User: The target is a sporulation regulator-like protein from Halodesulfurarchaeum: MRVSVTPAESDALDAVLECWIDLVEGQRAYGSHIEGETNREAARDLLGQYIAGEMLAVARPADESADEIIGFVMFYRDRGLFEESVPRGVIENVYVVPSARGNGVGSALMDYAETELADRGVEVVGLSAMAENRTAREWYRSRGYEEHRVVMERQLEDF

The starting design is an 80-residue minibinder: MKKEEKKKYREVVEYFISLIQYLKDSGGSYDEAKKILKEMSKSNTVEDMEKELEKLLKEYKSDPEITKQIQKILEKIKKQ

The two are predicted to dock like this:
């Protein structure tokens, strides 16, 4: 499948928001604690800021008559409180609708985000994947990502 | 929005996103992060963001960690 990846504009917000909810709900299968619909208002505010800052891109089929969003990527340059030895960027989310998976859409979105971050002066790009999502982790490794930080949790007992 | 102004706006948004992630990673309240995000969503210019940051600074005056981070963002905005 040929795809077009372009910066999102404000008229894409509602469609991206539905994709975001689908993404977050799907992560529940891998143990994510983040709720989808409950967070709609906060997610809308966040996505609006990403769009306004040109930190969100969308994928569409390359067909000139098609305007359906089939994936998106959210990314930013990390500007933490402390100075760091290298300029770092973050790919916060990458998502492809189920019907378009396995067609290179995810790679096109990642290529876009990595190129934009590099053009913005980023030298190292980080992301997170759910530990139980083996397919995603293997895919990121195939793109050259390596484990950097491990986030751990523990269920507390009733006391 | 002019090219230079849009770049400055993006940098301010990136500082806010980084602040939100810091609060999340340090065990901070999601309510605080959502409140900060909501105030920022009212802003359409860097000047609007400065005004909202000044308001947040007063509101969180008793929280030195949040106050320190907001002040750092304001310093970065004014430096540009």
């Amino acid at each position: 499948m040929r795809v077009s990846v372009t910066p999102a504009e404000s008229d894409a917000l509602d469609a991206v928001l539905e994709c975001w909810i689908d993404l977050v709900e799907g992560q529940r299968a891998y143990g994510s604690h983040i709720e989808g619909e409950t967070n709609r208002e906060a997610a809308r505010d966040l996505l609006g800021q990403y769009i306004a800052g040109e930190m969100l891109a969308v994928a569409r089929p390359a067909d000139e008559s098609a305007d359906e969003i089939i994936g998106f990527v959210m990314f930013y340059r990390d500007r933490g409180l402390f100075e760091e030895s290298v300029p770092r960027g973050v790919i916060e989310n990458v998502y492809v609708v189920p019907s378009a998976r396995g067609n290179g859409v995810g790679s096109a979105l990642m290529d876009y985000a990595e190129t934009e971050l590099a053009d913005r002066g980023v030298e190292v790009v980080g992301l997170s994947a759910m530990a139980e999502n083996r397919t995603a982790r293997e895919w990121y490794r195939s793109r050259g990502y390596e484990e950097h930080r491990v986030v751990m949790e523990r269920q507390l007992e009733d006391f | 929005m002019k090219k230079e102004e849009k770049k400055k706006y993006r940098e301010v948004v990136e500082y806010f996103i980084s602040l939100i992630q810091y609060l999340k990673d340090s065990g901070g309240s999601y309510d605080e992060a959502k409140k900060i995000l909501k105030e920022m969503s009212k802003s359409n210019t860097v000047e609007d963001m400065e005004k909202e940051l000044e308001k947040l600074l007063k509101e969180y005056k008793s929280d030195p960690e949040i106050t320190k981070q907001i002040q750092k963002i304001l310093e970065k905005i004014k430096k540009q």

How does it sit on the target?

Reply: All structures and binding changes here are computed by a model, not measured. The binder's first helix lies across target Gln49, Tyr50, Met55 and Tyr76, with salt bridges to target Glu54 and Arg79. Its second helix meets target Ala42, Asp45 and Leu46, and its fourth reaches target Leu81. Each candidate makes substitutions in the parent sequence, meaning the best binder so far.

User: Would you expect glutamate 11 to tyrosine, valine 13 to glutamine and serine 41 to leucine to loosen the binder's hold?

Reply: Yes, the predicted hold loosens. Tyr11 stays against target Arg79 but loses the salt bridge. Gln13 hydrogen-bonds to target Gln49 but leaves Met55, while Leu41 still meets target Asp45. No single substitution can be blamed.

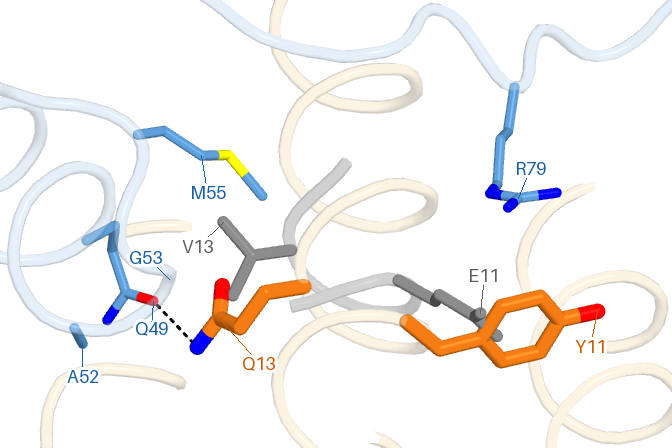
Valine 13 to glutamine and glutamate 11 to tyrosine, old side chains gray and new orange, with target Gln49, Met55 and Arg79 in blue. The close-ups each come from a single predicted structure, whose polar contacts are dashed; the text follows the consensus of the predictions, so the two can differ.

User: Do glutamate 14 to serine and methionine 40 to leucine tend to improve or spoil binding?

Reply: They tend to spoil predicted binding. Glu14 touches target Met55, hydrogen-bonds to the Arg77 backbone and pairs with Arg79. Short, neutral serine manages only a hydrogen bond to Arg79, a plausible cause. Position 40 also trades its backbone hydrogen bond to target Gln49 for simple contact.

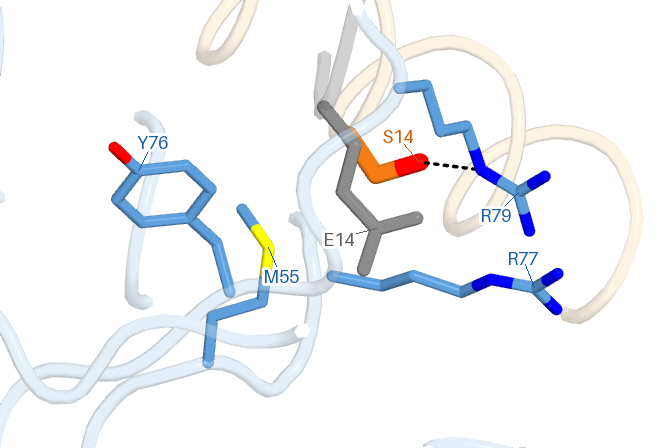
Glutamate 14 to serine, with target Met55, Arg77 and Arg79.

User: Is the candidate with serine 18 to asparagine and lysine 38 to arginine a stronger binder than the parent sequence?

Reply: No, it is predicted to be equivalent, so the parent stays. Asn18 keeps the hydrogen bond to target Arg79's backbone and swaps the one to Asp78 for Arg77's backbone. Arg38 gains a salt bridge with target Asp45, but losses elsewhere may offset it.

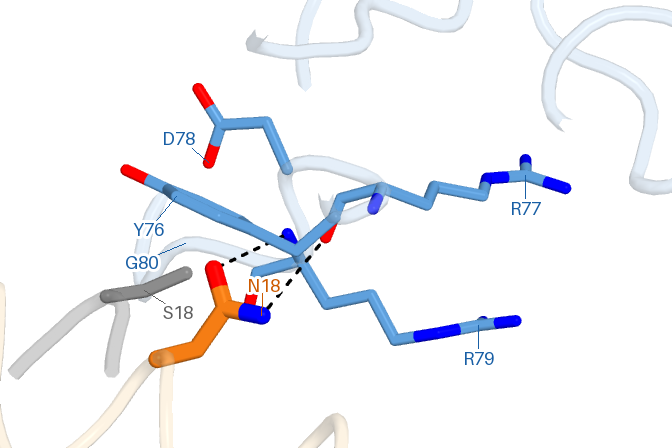
Serine 18 to asparagine, with target Arg77, Asp78 and Arg79.

User: Would you expect arginine 10 to lysine and isoleucine 17 to valine to loosen the hold?

Reply: No, the modelled hold tightens, and both carry forward. Lys10 keeps the salt bridge to target Glu54 without arginine's close approach to target Arg120, which now pairs with binder Glu14. Val17 retains target Tyr50 and Tyr76 and adds Gln49 and Met55. Less repulsion and a closer fit could both contribute.

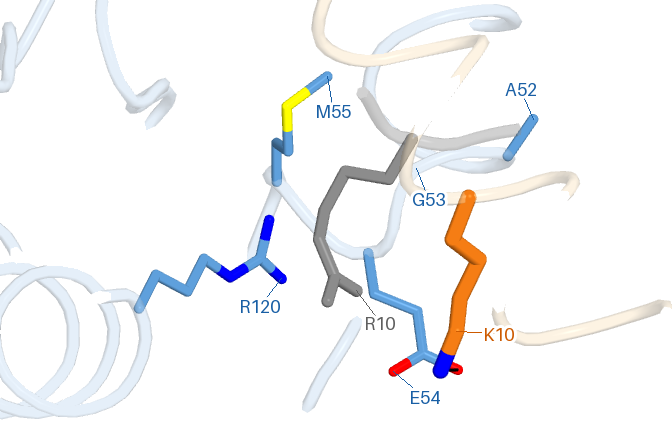
Arginine 10 to lysine, with target Glu54 and Arg120.

User: Do tyrosine 15 to isoleucine, leucine 37 to valine and lysine 72 to arginine improve or spoil binding?

Reply: They are predicted to spoil it badly. Ile15 lacks the hydroxyl of tyrosine and loses the hydrogen bond to target Arg79, and Arg72 loses lysine's bond to the backbone of target Gly80. Val37 still meets target Asp45 and Leu46, though the shorter side chain may fit less well.

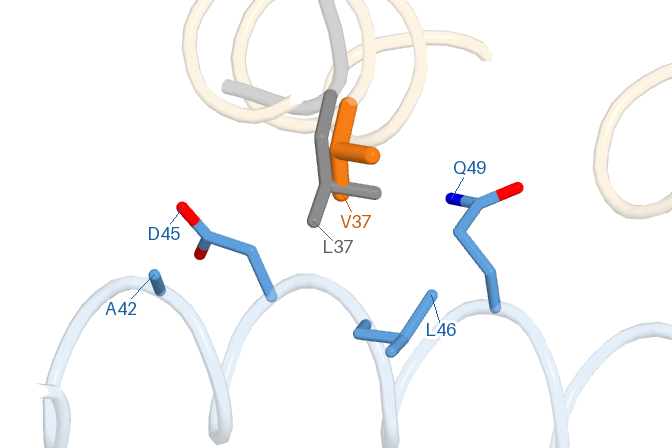
Leucine 37 to valine, with target Asp45 and Leu46.

User: Does tyrosine 9 to valine with serine 18 to aspartate make a stronger binder?

Reply: No, a far weaker one in the predictions. Val9 no longer reaches target Ala52. Asp18 puts a negative charge beside target Asp78, and both it and binder Glu14 lose hydrogen bonds to target Arg77's backbone. Repulsion may be unsettling this part of the interface.

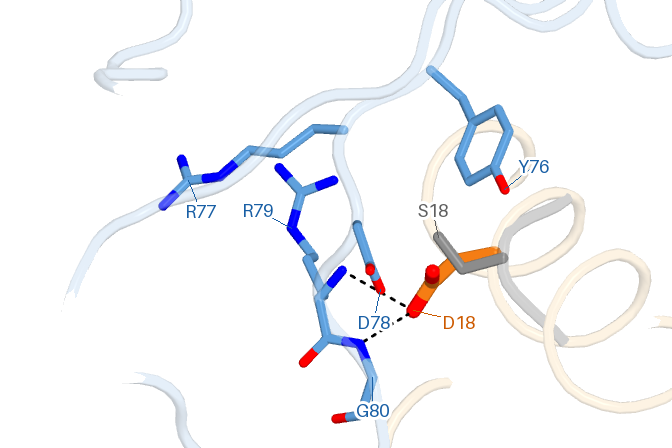
Serine 18 to aspartate, with target Arg77, Asp78 and Arg79.

User: Would glutamine 69 to glutamate and lysine 72 to histidine loosen the hold?

Reply: No, the computed hold is about unchanged, and neither is kept. Glu69 draws back from target Leu81, while His72 settles against it and gives up the bond to target Gly80's backbone. This edge seems to tolerate some rearrangement.

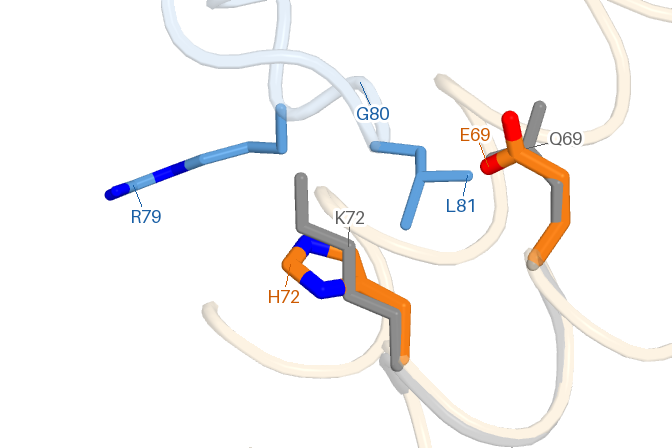
Lysine 72 to histidine and glutamine 69 to glutamate, with target Gly80 and Leu81.

User: Do aspartate 48 to glutamate and aspartate 63 to asparagine tend to improve or spoil binding?

Reply: They tend to improve predicted binding, and both join the parent sequence. Position 48, in the third helix, and position 63, in a loop, make no lasting target contact before or after. Binder Lys72 gains a salt bridge with target Glu83, but the contacts offer no direct explanation.

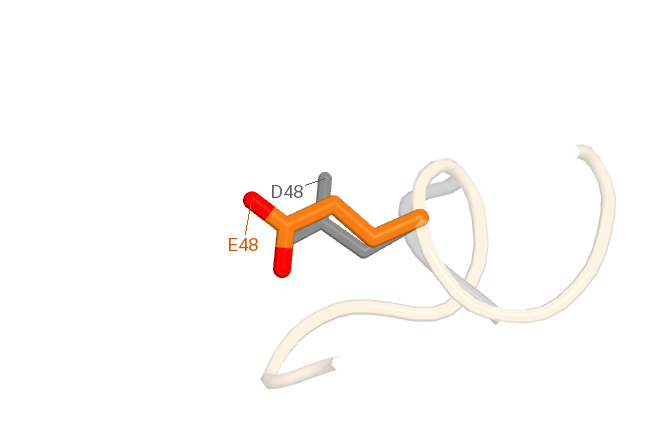
Aspartate 48 to glutamate, with no target residue near enough to draw.

User: Is the candidate with valine 13 to leucine and leucine 57 to isoleucine stronger than the parent sequence?

Reply: No, it is predicted to be weaker. Leu13 keeps target Ala52 and Gly53 but loses Gln49, and binder Glu14 loses target Met55 and its bond to Arg77's backbone. The larger leucine may displace the helix, though Ile57, away from the interface, could also matter.

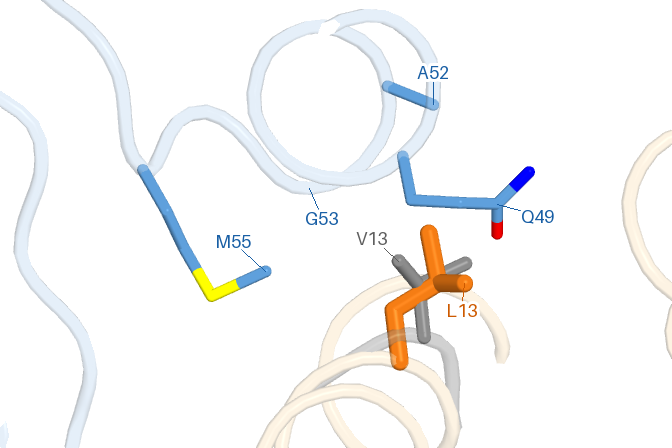
Valine 13 to leucine, with target Gln49, Ala52 and Gly53.

User: Would you expect glutamate 11 to isoleucine, leucine 19 to phenylalanine and lysine 38 to histidine to loosen the hold?

Reply: No, the predicted hold tightens, and all three carry forward. His38 hydrogen-bonds to target Asp45, which lysine only grazes. Positions 11 and 19 have no consistent target contact in either design. The new bond may help, but its share cannot be separated.

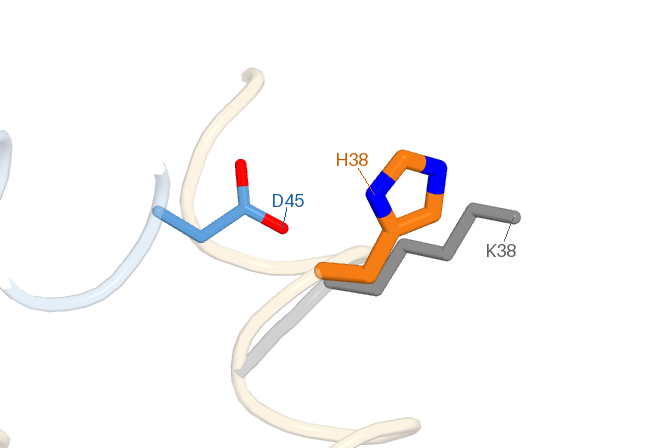
Lysine 38 to histidine, with target Asp45.

User: Do valine 17 to tyrosine, glutamine 69 to arginine and lysine 72 to tryptophan improve or spoil binding?

Reply: They spoil predicted binding severely. The model cannot place this candidate reliably, so its contacts are unknown. Val17 nestles among target Gln49, Tyr50, Met55 and Tyr76, where tyrosine may be too bulky, but the substitutions near target Gly80 and Leu81 could contribute.

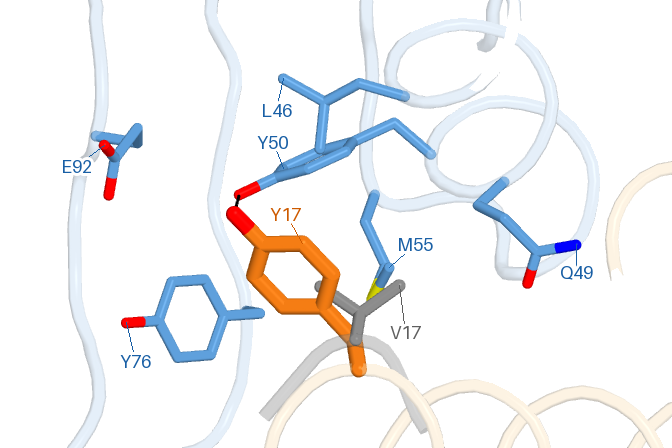
Valine 17 to tyrosine, with target Gln49, Tyr50, Met55 and Tyr76.

User: Do serine 18 to threonine, glutamine 21 to alanine and serine 62 to aspartate make a stronger binder?

Reply: No, a weaker one is expected. Thr18 preserves the hydrogen bonds to the target backbone, and position 62 stays off the interface. Gln21 hydrogen-bonds to target Tyr50 and Glu92, which alanine's methyl group cannot do, so that loss is a likely contributor.

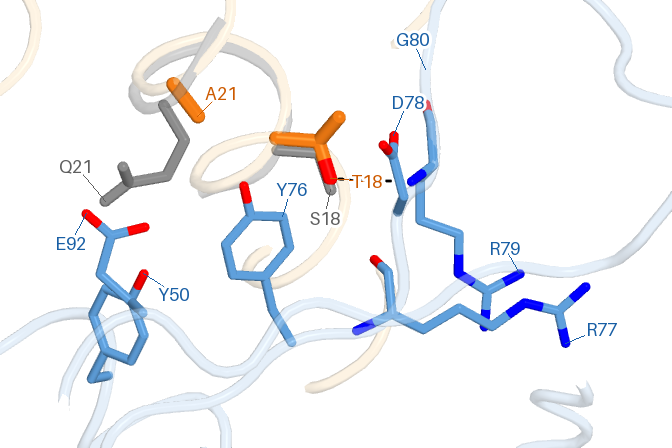
Serine 18 to threonine and glutamine 21 to alanine, with target Tyr50, Arg77, Arg79 and Glu92.

User: Would tyrosine 30 to serine and leucine 37 to isoleucine loosen the hold?

Reply: Yes, the modelled hold loosens. Ser30 loses a faint contact with target Asn39, while Ile37 keeps target Asp45 and Leu46. Binder Glu14 loses its bond to target Arg77's backbone, perhaps reflecting a shift in how the helices sit.

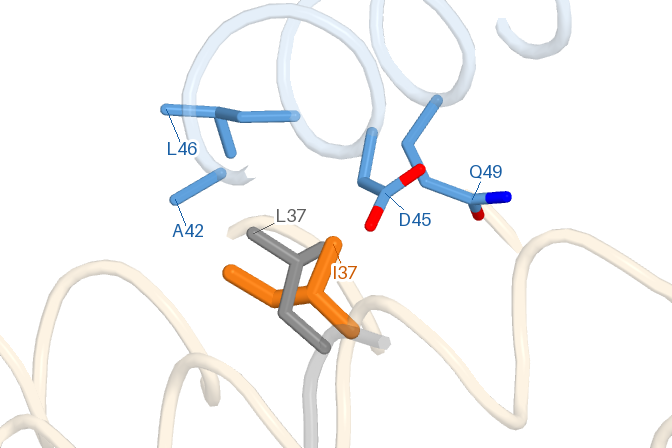
Leucine 37 to isoleucine, with target Asp45 and Leu46.

User: Do serine 18 to histidine, tyrosine 30 to phenylalanine and serine 41 to threonine improve or spoil binding?

Reply: They are predicted to spoil it greatly. His18 gains hydrogen bonds to target Asp78 and Gly80, but both it and binder Glu14 lose theirs to target Arg77's backbone, suggesting the ring fits poorly. Phe30 loses the light touch on target Asn39, and Thr41 stays against target Asp45.

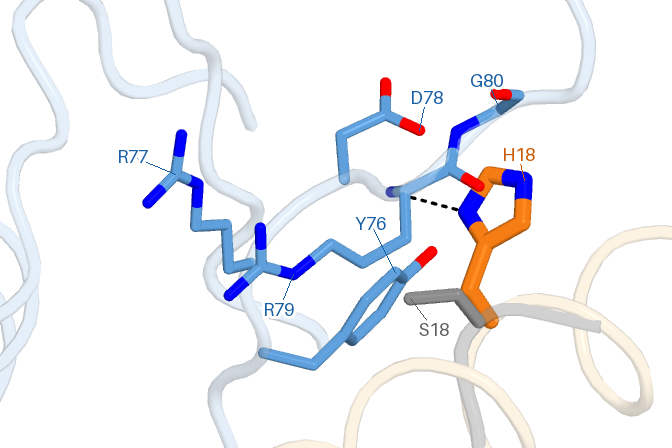
Serine 18 to histidine, with target Arg77, Asp78, Arg79 and Gly80.

User: Is the candidate with glutamate 32 to isoleucine and leucine 37 to isoleucine stronger than the parent sequence?

Reply: No, it is computed to be weaker. Position 32 stays clear of the target, and Ile37 still meets target Asp45 and Leu46, so the contacts explain little. Every candidate replacing Leu37 so far fares worse, hinting that branching near the backbone fits poorly there, though each carries other substitutions.

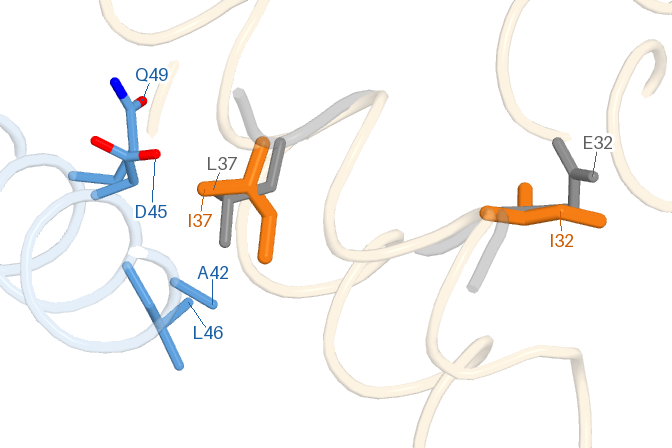
Leucine 37 to isoleucine and glutamate 32 to isoleucine, with target Asp45 and Leu46.

User: Would you expect valine 12 to alanine and glutamate 52 to glutamine to loosen the hold?

Reply: No, the predicted hold is essentially unchanged, and the parent stays. Neither binder position engages the target steadily before or after, which fits that result.

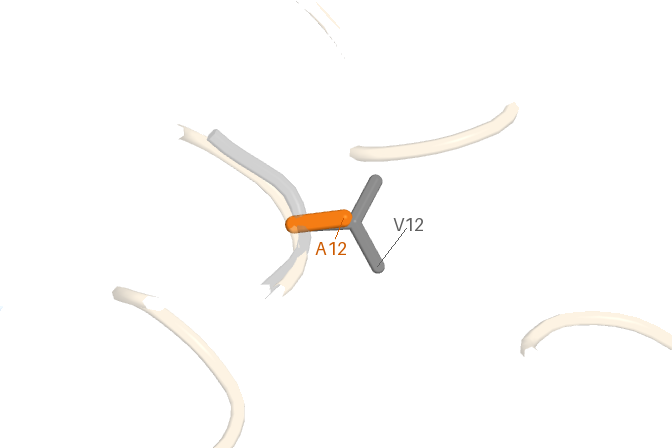
Valine 12 to alanine, with no target residue near enough to draw.

User: Which design is best overall?

Reply: The best is predicted to bind far better than the start, with a confidently modelled interface. It carries arginine 10 to lysine, glutamate 11 to isoleucine, isoleucine 17 to valine, leucine 19 to phenylalanine, lysine 38 to histidine, aspartate 48 to glutamate and aspartate 63 to asparagine.

Its sequence is: MKKEEKKKYKIVVEYFVSFIQYLKDSGGSYDEAKKILHEMSKSNTVEEMEKELEKLLKEYKSNPEITKQIQKILEKIKKQ

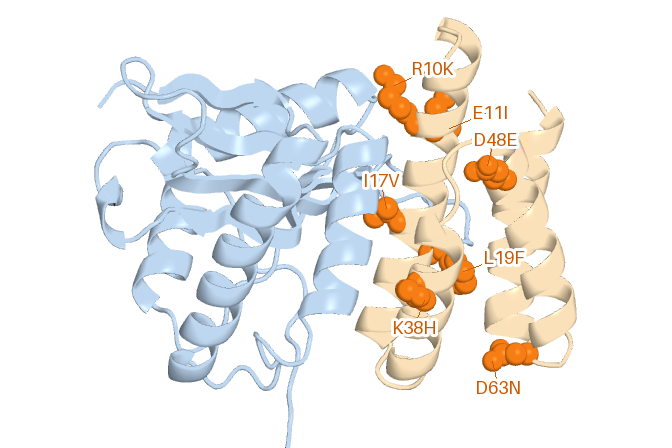
The final complex, target pale blue and binder pale orange, with side chains that differ from the start as orange spheres.

User: What does this target want from a binder?

Reply: The substitutions come in groups, so each position's preference is an inference. The binder's first helix carries most of the interface. There the predictions favor compact valines at 13 and 17 against the target surface around Gln49, and Lys10 paired with target Glu54. They also favor Glu14 reaching target Arg79, Arg120 and the Arg77 backbone, a small, neutral hydrogen-bonding residue such as serine at 18, and Gln21 bonding to target Tyr50 and Glu92. On the second helix, they favor Leu37 against target Asp45 and Leu46, with His38 bonding to that aspartate.

The predictions argue against bulk at binder positions 13 and 17, shortening 14 or 21, a negative charge or ring at 18, and valine or isoleucine at 37. They also favor protecting the bond from binder Glu14 to target Arg77's backbone, since every candidate seen to lose it is predicted to bind more weakly.